The target is a CheY-like chemotaxis protein from an unclassified Rhodanobacter. The site of interest spans two helical stretches and the loops beside them, with a hydrophobic patch bordered by polar and charged side chains. A 78-residue minibinder meets it with three strands and a helix. None of the binders described here has been made or tested, so every structure and every effect on binding is a prediction.

Target sequence: MMANKPFGQQEDVSPSALVVEDNSLVAETIADGLTAIGYTSVETVGSIKAALDAVNSENIDLAVIETDVRGHSTEPVLNALDAKDVAHVVASSHGCNPLPGHAPYLQKPFGLNQLKSAVDQARHQASIRSWNRLH

Starting binder: SIYTLYYIRKGNYLVLRLQDGDGKIVGFIIFPVKKKSDEEVKEIVKKVYEEYKNEGLSAEELVDKLQEELKNYFLNNQ

Co-folded model of the target and the binder:
């Protein structure tokens, strides 16, 4: 198994990320962390509608989503990401992840190393899912 | 020290950012913080950082230490 080389990784691409978070300071910090990890294009959105618009209209290589924004569950965004096999991480202030599925989960407080580990895990999970869909 | 720590707060969140001498982010922590004034939070962060900043820790070790020590101030209060 080539766990360190998912589909498309050897291409000369500019990997893009989406951050779904309504606190602008938190969103900007996660975006800066993703830039430090190697994502050259990072977009932040603060609403379910903006998140769905981005997922449905753009090529996104990785998303970090809060469990809710503006009082609304981000489950619709999770469903859209799953439908497109987009790697994603869930971030939360809660003691457990209220969203369904097995996405890597970051409980606040967290830092750059925890973000990096979660992103690596999310990319691995997405590559396995894409393989299973082809078979 | 070879690091600079930045403190930024908005709403119920505190962000600590650690940067090296070139300005590159080498660590951060996002804390949920409730029921404490900005001045109280600033004094707690300053106190804990001053205890550890000169102990020769790597960026990763320093961030991990700050995270553990600050949990008791920010997450264990009501």
């Amino acid at each position: 198994m080539m766990a360190n080389k998912p589909f498309g990784q050897q291409e000369d691409v500019s990997p893009s990320a989406l951050v779904v978070e309504d606190n602008s300071l938190v969103a900007e910090t996660i975006a800066d962390g993703l830039t430090a990890i190697g994502y050259t294009s990072v977009e932040t959105v603060g609403s379910i509608k903006a998140a769905l618009d981005a997922v449905n209209s753009e090529n996104i290589d990785l998303a970090v989503i809060e469990t809710d924004v503006r009082g609304h569950s981000t489950e619709p965004v999770l469903n859209a990401l799953d439908a497109k096999d987009v790697a994603h991480v869930v971030a939360s202030s809660h003691g457990c992840n209220p969203l369904p599925g097995h996405a890597p989960y970051l409980q606040k407080p967290f830092g750059l190393n925890q973000l990096k580990s979660a992103v690596d895990q999310a990319r691995h999970q997405a590559s396995i899912r894409s393989w299973n869909r082809l078979h | 020290s070879i690091y600079t720590l930045y403190y930024i707060r908005k709403g119920n969140y505190l962000v600590l950012r650690l940067q090296d001498g070139d300005g590159k982010i080498v660590g951060f922590i996002i804390f949920p913080v409730k029921k404490k004034s900005d001045e109280e939070v600033k004094e707690i962060v300053k106190k804990v950082y001053e205890e550890y900043k000169n102990e020769g820790l790597s960026a990763e070790e320093l961030v991990d230490k700050l995270q553990e020590e600050l949990k008791n101030y920010f997450l264990n209060n009501q």

The first candidate carries F28→Y on the binder's third strand, where the phenylalanine nestles among target T29, G33, F110, G111, L112 and L115. By the score it is inferior to the start, which remains the running best. Tyrosine loses target F110 and L115, probably because its hydroxyl is hard to accommodate in so nonpolar a hollow.

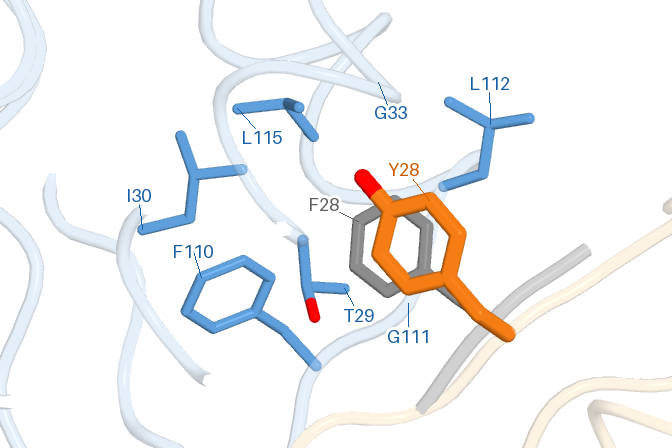
F28→Y, with the old side chain gray, the new one orange, and target residues including F110, L112 and L115 blue. These views use one predicted model apiece and draw its polar contacts as dashes; some don't hold up in repeat predictions, and the text doesn't count them.

Next, I29→F is paired with Q67→M. Binder I29 only grazes target P109, F110 and G111, while Q67, on the binder's second helix, hydrogen-bonds to the P109 backbone. The pair proves inferior. The new phenylalanine adds no real contact, and methionine trades the hydrogen bond for packing against target P109 and F110. Either change could be responsible.

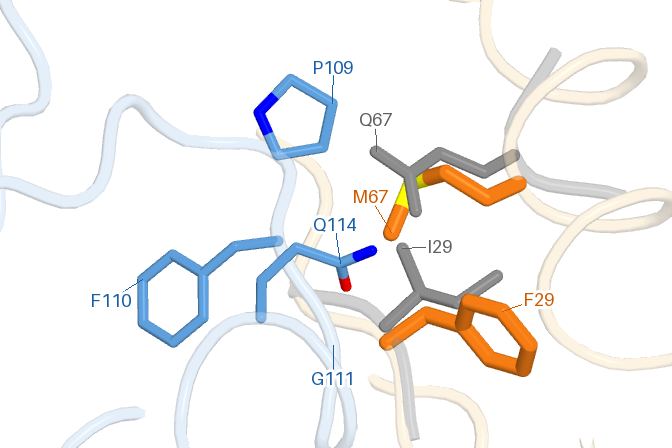
Q67→M and I29→F beside target P109, F110, G111 and Q114.

Y13→M, on the second strand, replaces a tyrosine that rests against target N23, V26 and K108 and hydrogen-bonds to S93 and K108. This candidate is superior by the score and becomes the running best. Methionine keeps the packing with target V26 and K108 but neither hydrogen bond, suggesting that a flexible, nonpolar fit matters more here than those polar links.

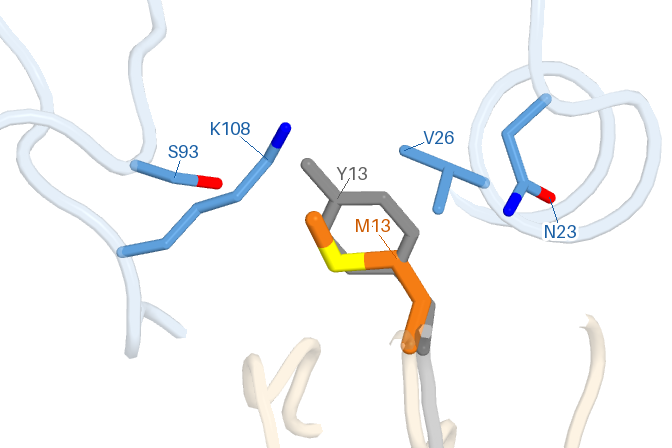
Y13→M among target N23, V26, S93 and K108.

In a binder loop, I25→L alters a residue that just brushes target D32. The result is superior, and the mutation is carried forward. Leucine now settles against D32. Its branch lies one carbon farther from the backbone, which may help it reach the target's helix.

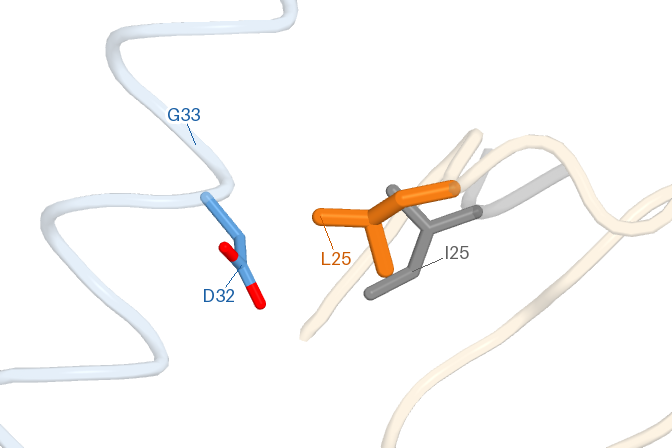
I25→L next to target D32 and G33.

Three mutations arrive together: I29→F, P32→V and N76→S. Binder I29 skims target F110 and G111, P32 lies against target K108 and P109, and N76 has no lasting contact. The score rates the trio far inferior. Valine keeps only target K108, and binder I30 parts from target I30, although binder R17 gains a hydrogen bond to target T29. Two changes in the third strand may disturb how it sits, but their effects cannot be separated.

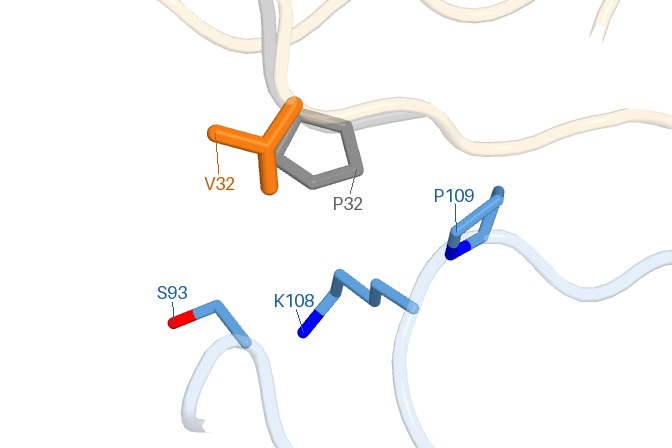
P32→V with target S93, K108 and P109.

V15→S and R17→K both fall on the second strand, where the valine touches target L25 and T29 and the arginine forms a salt bridge with target D32. Together they are superior, so both join the running best. Serine stays against target L25 and hydrogen-bonds to T29, while lysine keeps the salt bridge and leans on T29 too. Threonine offers both a hydroxyl and a methyl group, and the pair may suit that mixed character.

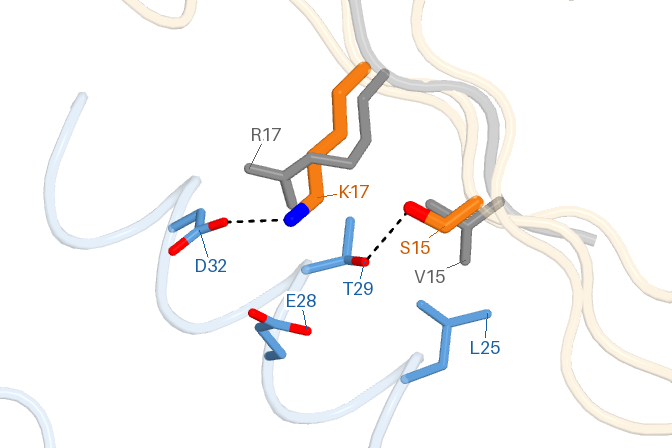
V15→S and R17→K facing target L25, E28, T29 and D32.

E60→D shortens an acidic residue on the second helix that meets target N113 through packing and a backbone hydrogen bond. The score is essentially unchanged, and E60 stays. Aspartate still touches N113 without the hydrogen bond, so that bond seems to contribute little.

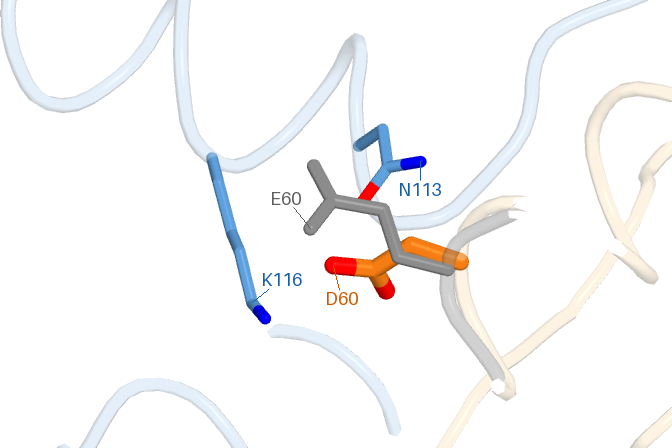
E60→D near target N113 and K116.

Another candidate combines K17→M, F28→H and F31→L. Binder K17 holds the salt bridge to target D32, F28 fills the hydrophobic hollow and shares a backbone hydrogen bond with target L112, and F31 covers target P109. This combination is far inferior. The prediction yields no reliable placement for the binder, so there are no new contacts to read. Removing a charge pair while making a central side chain more polar is plausibly costly, though no single mutation can be blamed.

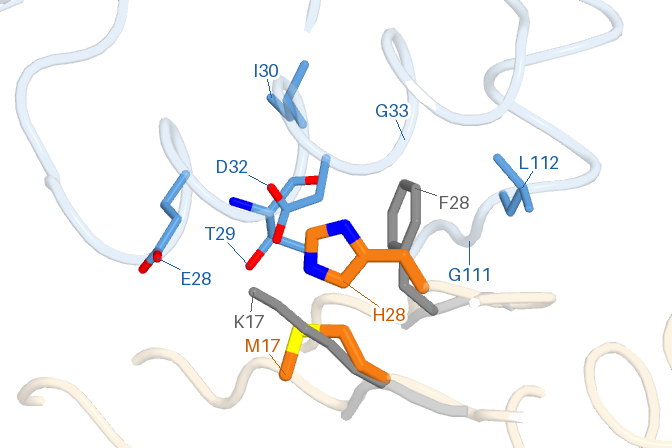
F28→H and K17→M, laid onto the earlier design's pose, near target T29, D32, G33 and L112.

K10→E reverses the charge of a first-strand residue that hydrogen-bonds to target S24 and lies along target L25. It comes out about level with the running best and is not adopted. Glutamate keeps the packing and gives up the hydrogen bond, apparently at little cost.

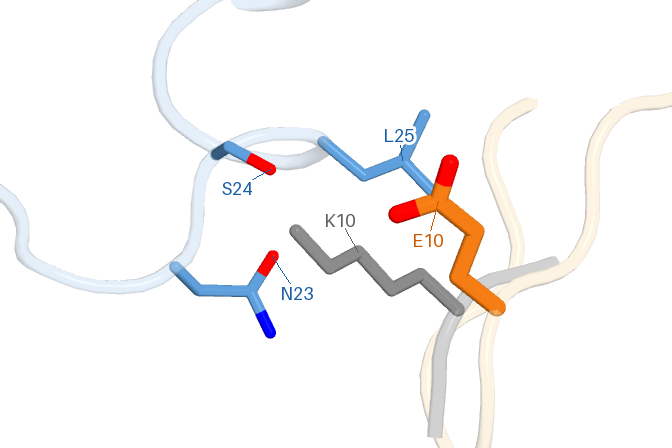
K10→E beside target N23, S24 and L25.

K10→M puts a neutral side chain in place of the same lysine, with its contacts to target S24 and L25. Again the score hardly moves, and lysine remains. Methionine also rests on target L25. Since positive, negative and neutral residues fare alike, charge appears unimportant here.

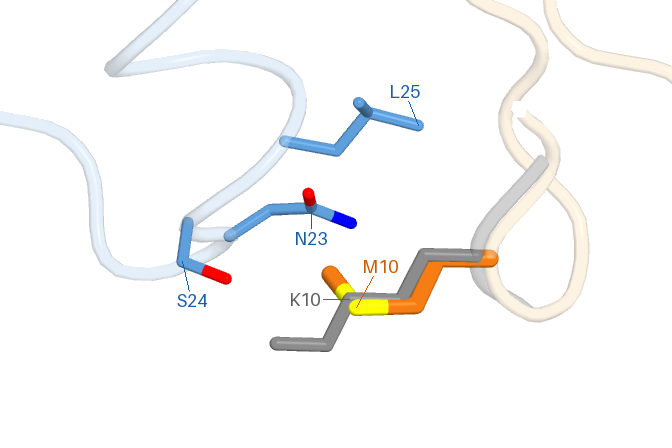
K10→M beside target N23, S24 and L25.

Back on the third strand, I29→Q changes the isoleucine that lightly touches target F110 and G111. The candidate is inferior by the score. Glutamine makes only glancing contacts. Binder K10 and Q67 gain contacts, but the hydrogen bonds from binder F28 to target L112 and from binder D64 to target N113 disappear. Isoleucine may matter mainly for holding the binder's own structure in place.

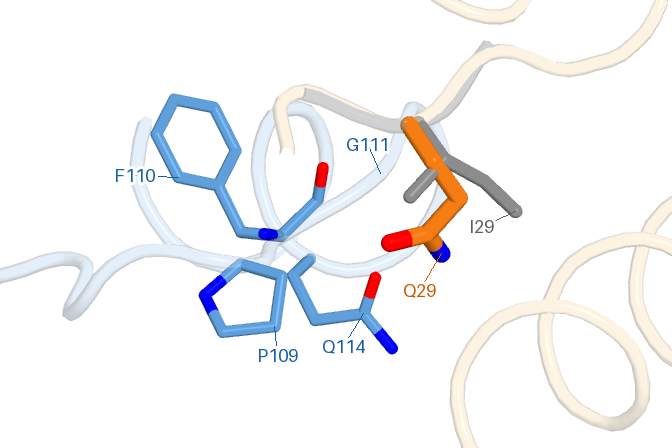
I29→Q with target P109, F110, G111 and Q114.

L25→Q revisits the binder's loop leucine, which sits against target D32. Glutamine turns out inferior, and it only skirts target D32 and A36. Isoleucine also made little contact here, so the advantage seems to lie in the close fit of leucine's particular shape.

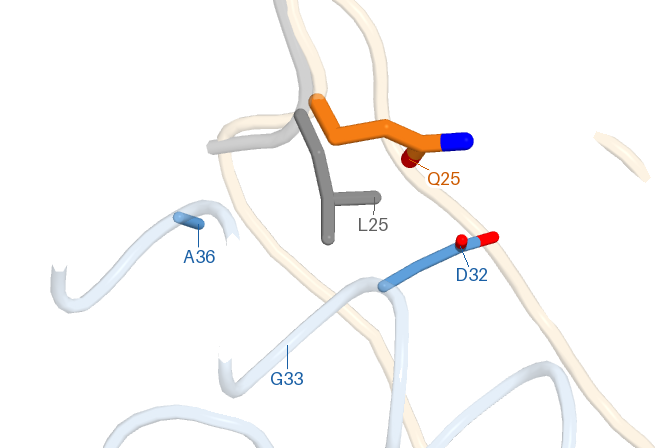
Binder L25→Q near target D32, G33 and A36.

I30→Y acts at the center of the interface. Binder I30 is surrounded by target V26, T29, I30, K108 and F110, and its backbone hydrogen-bonds to that of F110. By the score, tyrosine is far inferior. It reaches target P109 but loses target T29, I30 and the backbone bond, while binder M13 and P32 both lose target K108. The ring is probably too large for the space and pushes the strand out of position.

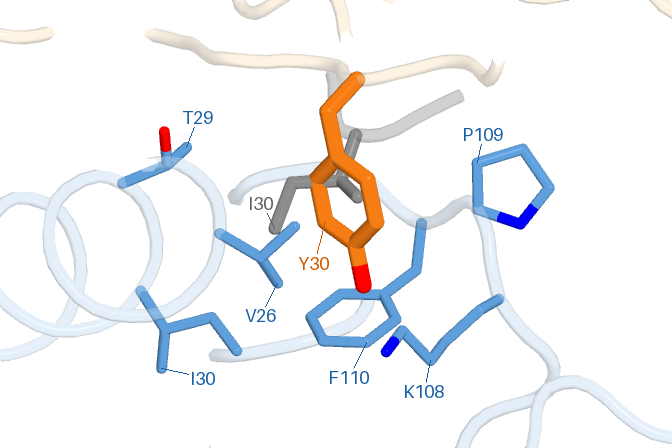
Binder I30→Y among target V26, T29, I30, K108, P109 and F110.

I29→F now appears alone, replacing the isoleucine at the fringe of target F110 and G111. It is far inferior to the running best. The ring comes into no closer contact, while binder E60 loses its packing with target N113 and binder Q67 its hydrogen bond to target P109. Both belong to the second helix, which the added bulk may displace. This mutation could also have burdened the earlier combinations that included it.

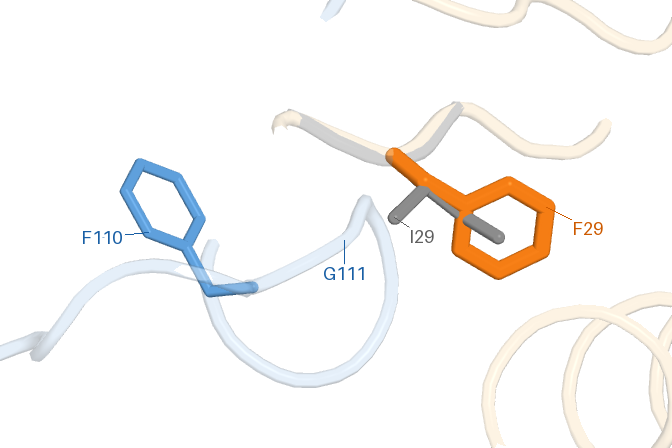
I29→F beside target F110 and G111.

I29→E gives the same lightly contacting position a negative charge. The outcome is inferior. Glutamate stays at the margin of target P109, F110 and G111. Binder K10 and E60 gain hydrogen bonds and Q67 gains packing, but D64 and Q67 lose their bonds to target N113 and P109. These shifts again fit a supporting role for isoleucine within the binder.

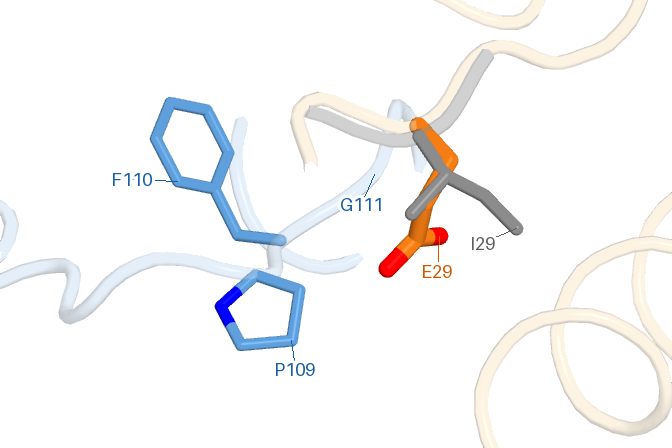
I29→E beside target P109, F110 and G111.

G27→D adds a side chain to the third strand where glycine scarcely meets target L112. The score places this candidate as far inferior. Aspartate hydrogen-bonds to the L112 backbone and binder E60 gains a bond to target N113, but binder F28 and D64 lose their own bonds to those two residues. Glycine likely leaves the room the two backbones need to approach each other.

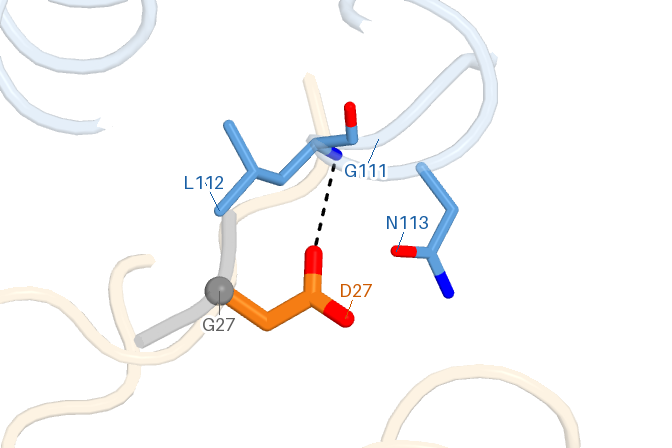
G27→D with target G111, L112 and N113.

I8→K, G21→K and Q67→R each introduce a positive charge. Binder I8 touches target L25, G21 sits in a loop without a stable contact, and Q67 hydrogen-bonds to target P109 and rests on F110. The set is superior by the score and becomes the running best. Binder K8 keeps target L25, K21 stays free, and R67 lies across target P109 and F110. Binder K17 adds a salt bridge to target E28, and K10 and E60 gain hydrogen bonds to target N23 and N113. Extra positive charge may complement the target's acidic helix, but the credit belongs to the group.

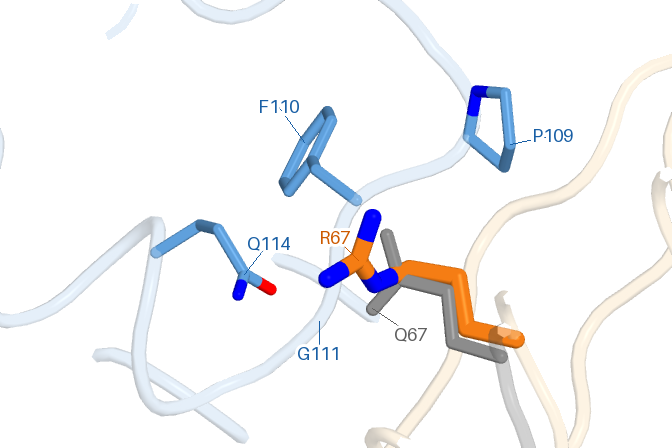
Q67→R against target P109, F110, G111 and Q114.

R9→G comes with K71→R. Binder R9, on the first strand, has only faint contact with target L25, and K71, on the second helix, presses on target P109. This pair is far inferior. The new arginine mostly slips off P109, though binder L25 picks up target A36. That small change hardly explains the drop; glycine, a poor strand former, may also loosen the binder's sheet.

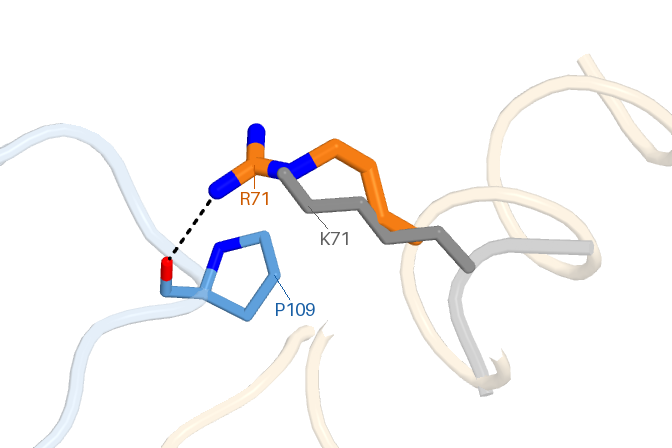
K71→R next to target P109.

F31→W enlarges the third-strand ring that covers target P109. Tryptophan is inferior by the score. It still touches P109, and binder L25 gains target A36, but binder R67 and K71 both lose their hold on the proline. The larger ring seems to crowd out its neighbors.

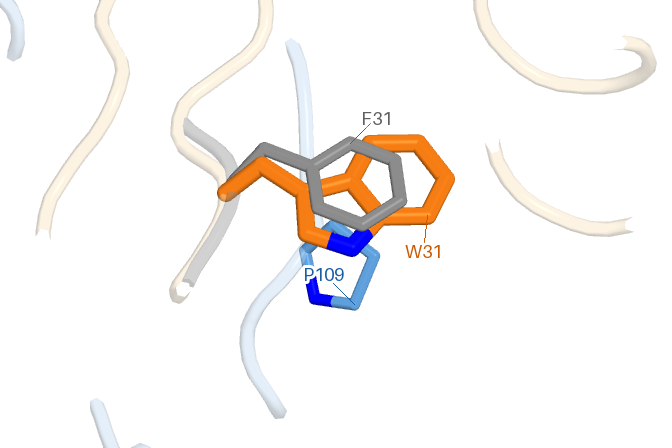
F31→W next to target P109.

The best design overall therefore carries I8→K, Y13→M, V15→S, R17→K, G21→K, I25→L and Q67→R. It is far superior to the start by the score, and its interface is predicted with confidence.

Final binder: SIYTLYYKRKGNMLSLKLQDKDGKLVGFIIFPVKKKSDEEVKEIVKKVYEEYKNEGLSAEELVDKLREELKNYFLNNQ

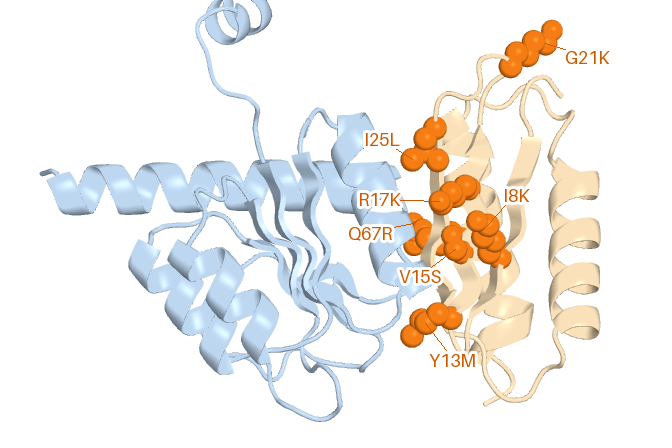
The final complex, with the target pale blue, the binder pale orange, and side chains that differ from the start as orange spheres.

Against this target, the predictions favor a binder built around a closely fitted third strand. Binder F28 and I30 fill the hydrophobic patch and make backbone hydrogen bonds to target L112 and F110, while binder F31, P32, R67, K71 and L75 enclose target P109. Around that core, they favor a flexible, nonpolar M13 against target V26 and K108, and a leucine at binder position 25 against target D32. A small hydroxyl at position 15 together with lysine at 17 suits target T29, E28 and D32. Positive residues at binder positions 8, 21 and 67 are favored as a set, while position 10 accepts long side chains of differing charge and position 60 either acidic residue.

The predictions disfavor larger aromatics at binder positions 28, 30 and 31, aspartate in place of G27, and glutamine at 25. They also argue for keeping binder I29: it hardly meets the target, yet aromatic, polar and acidic replacements are all inferior.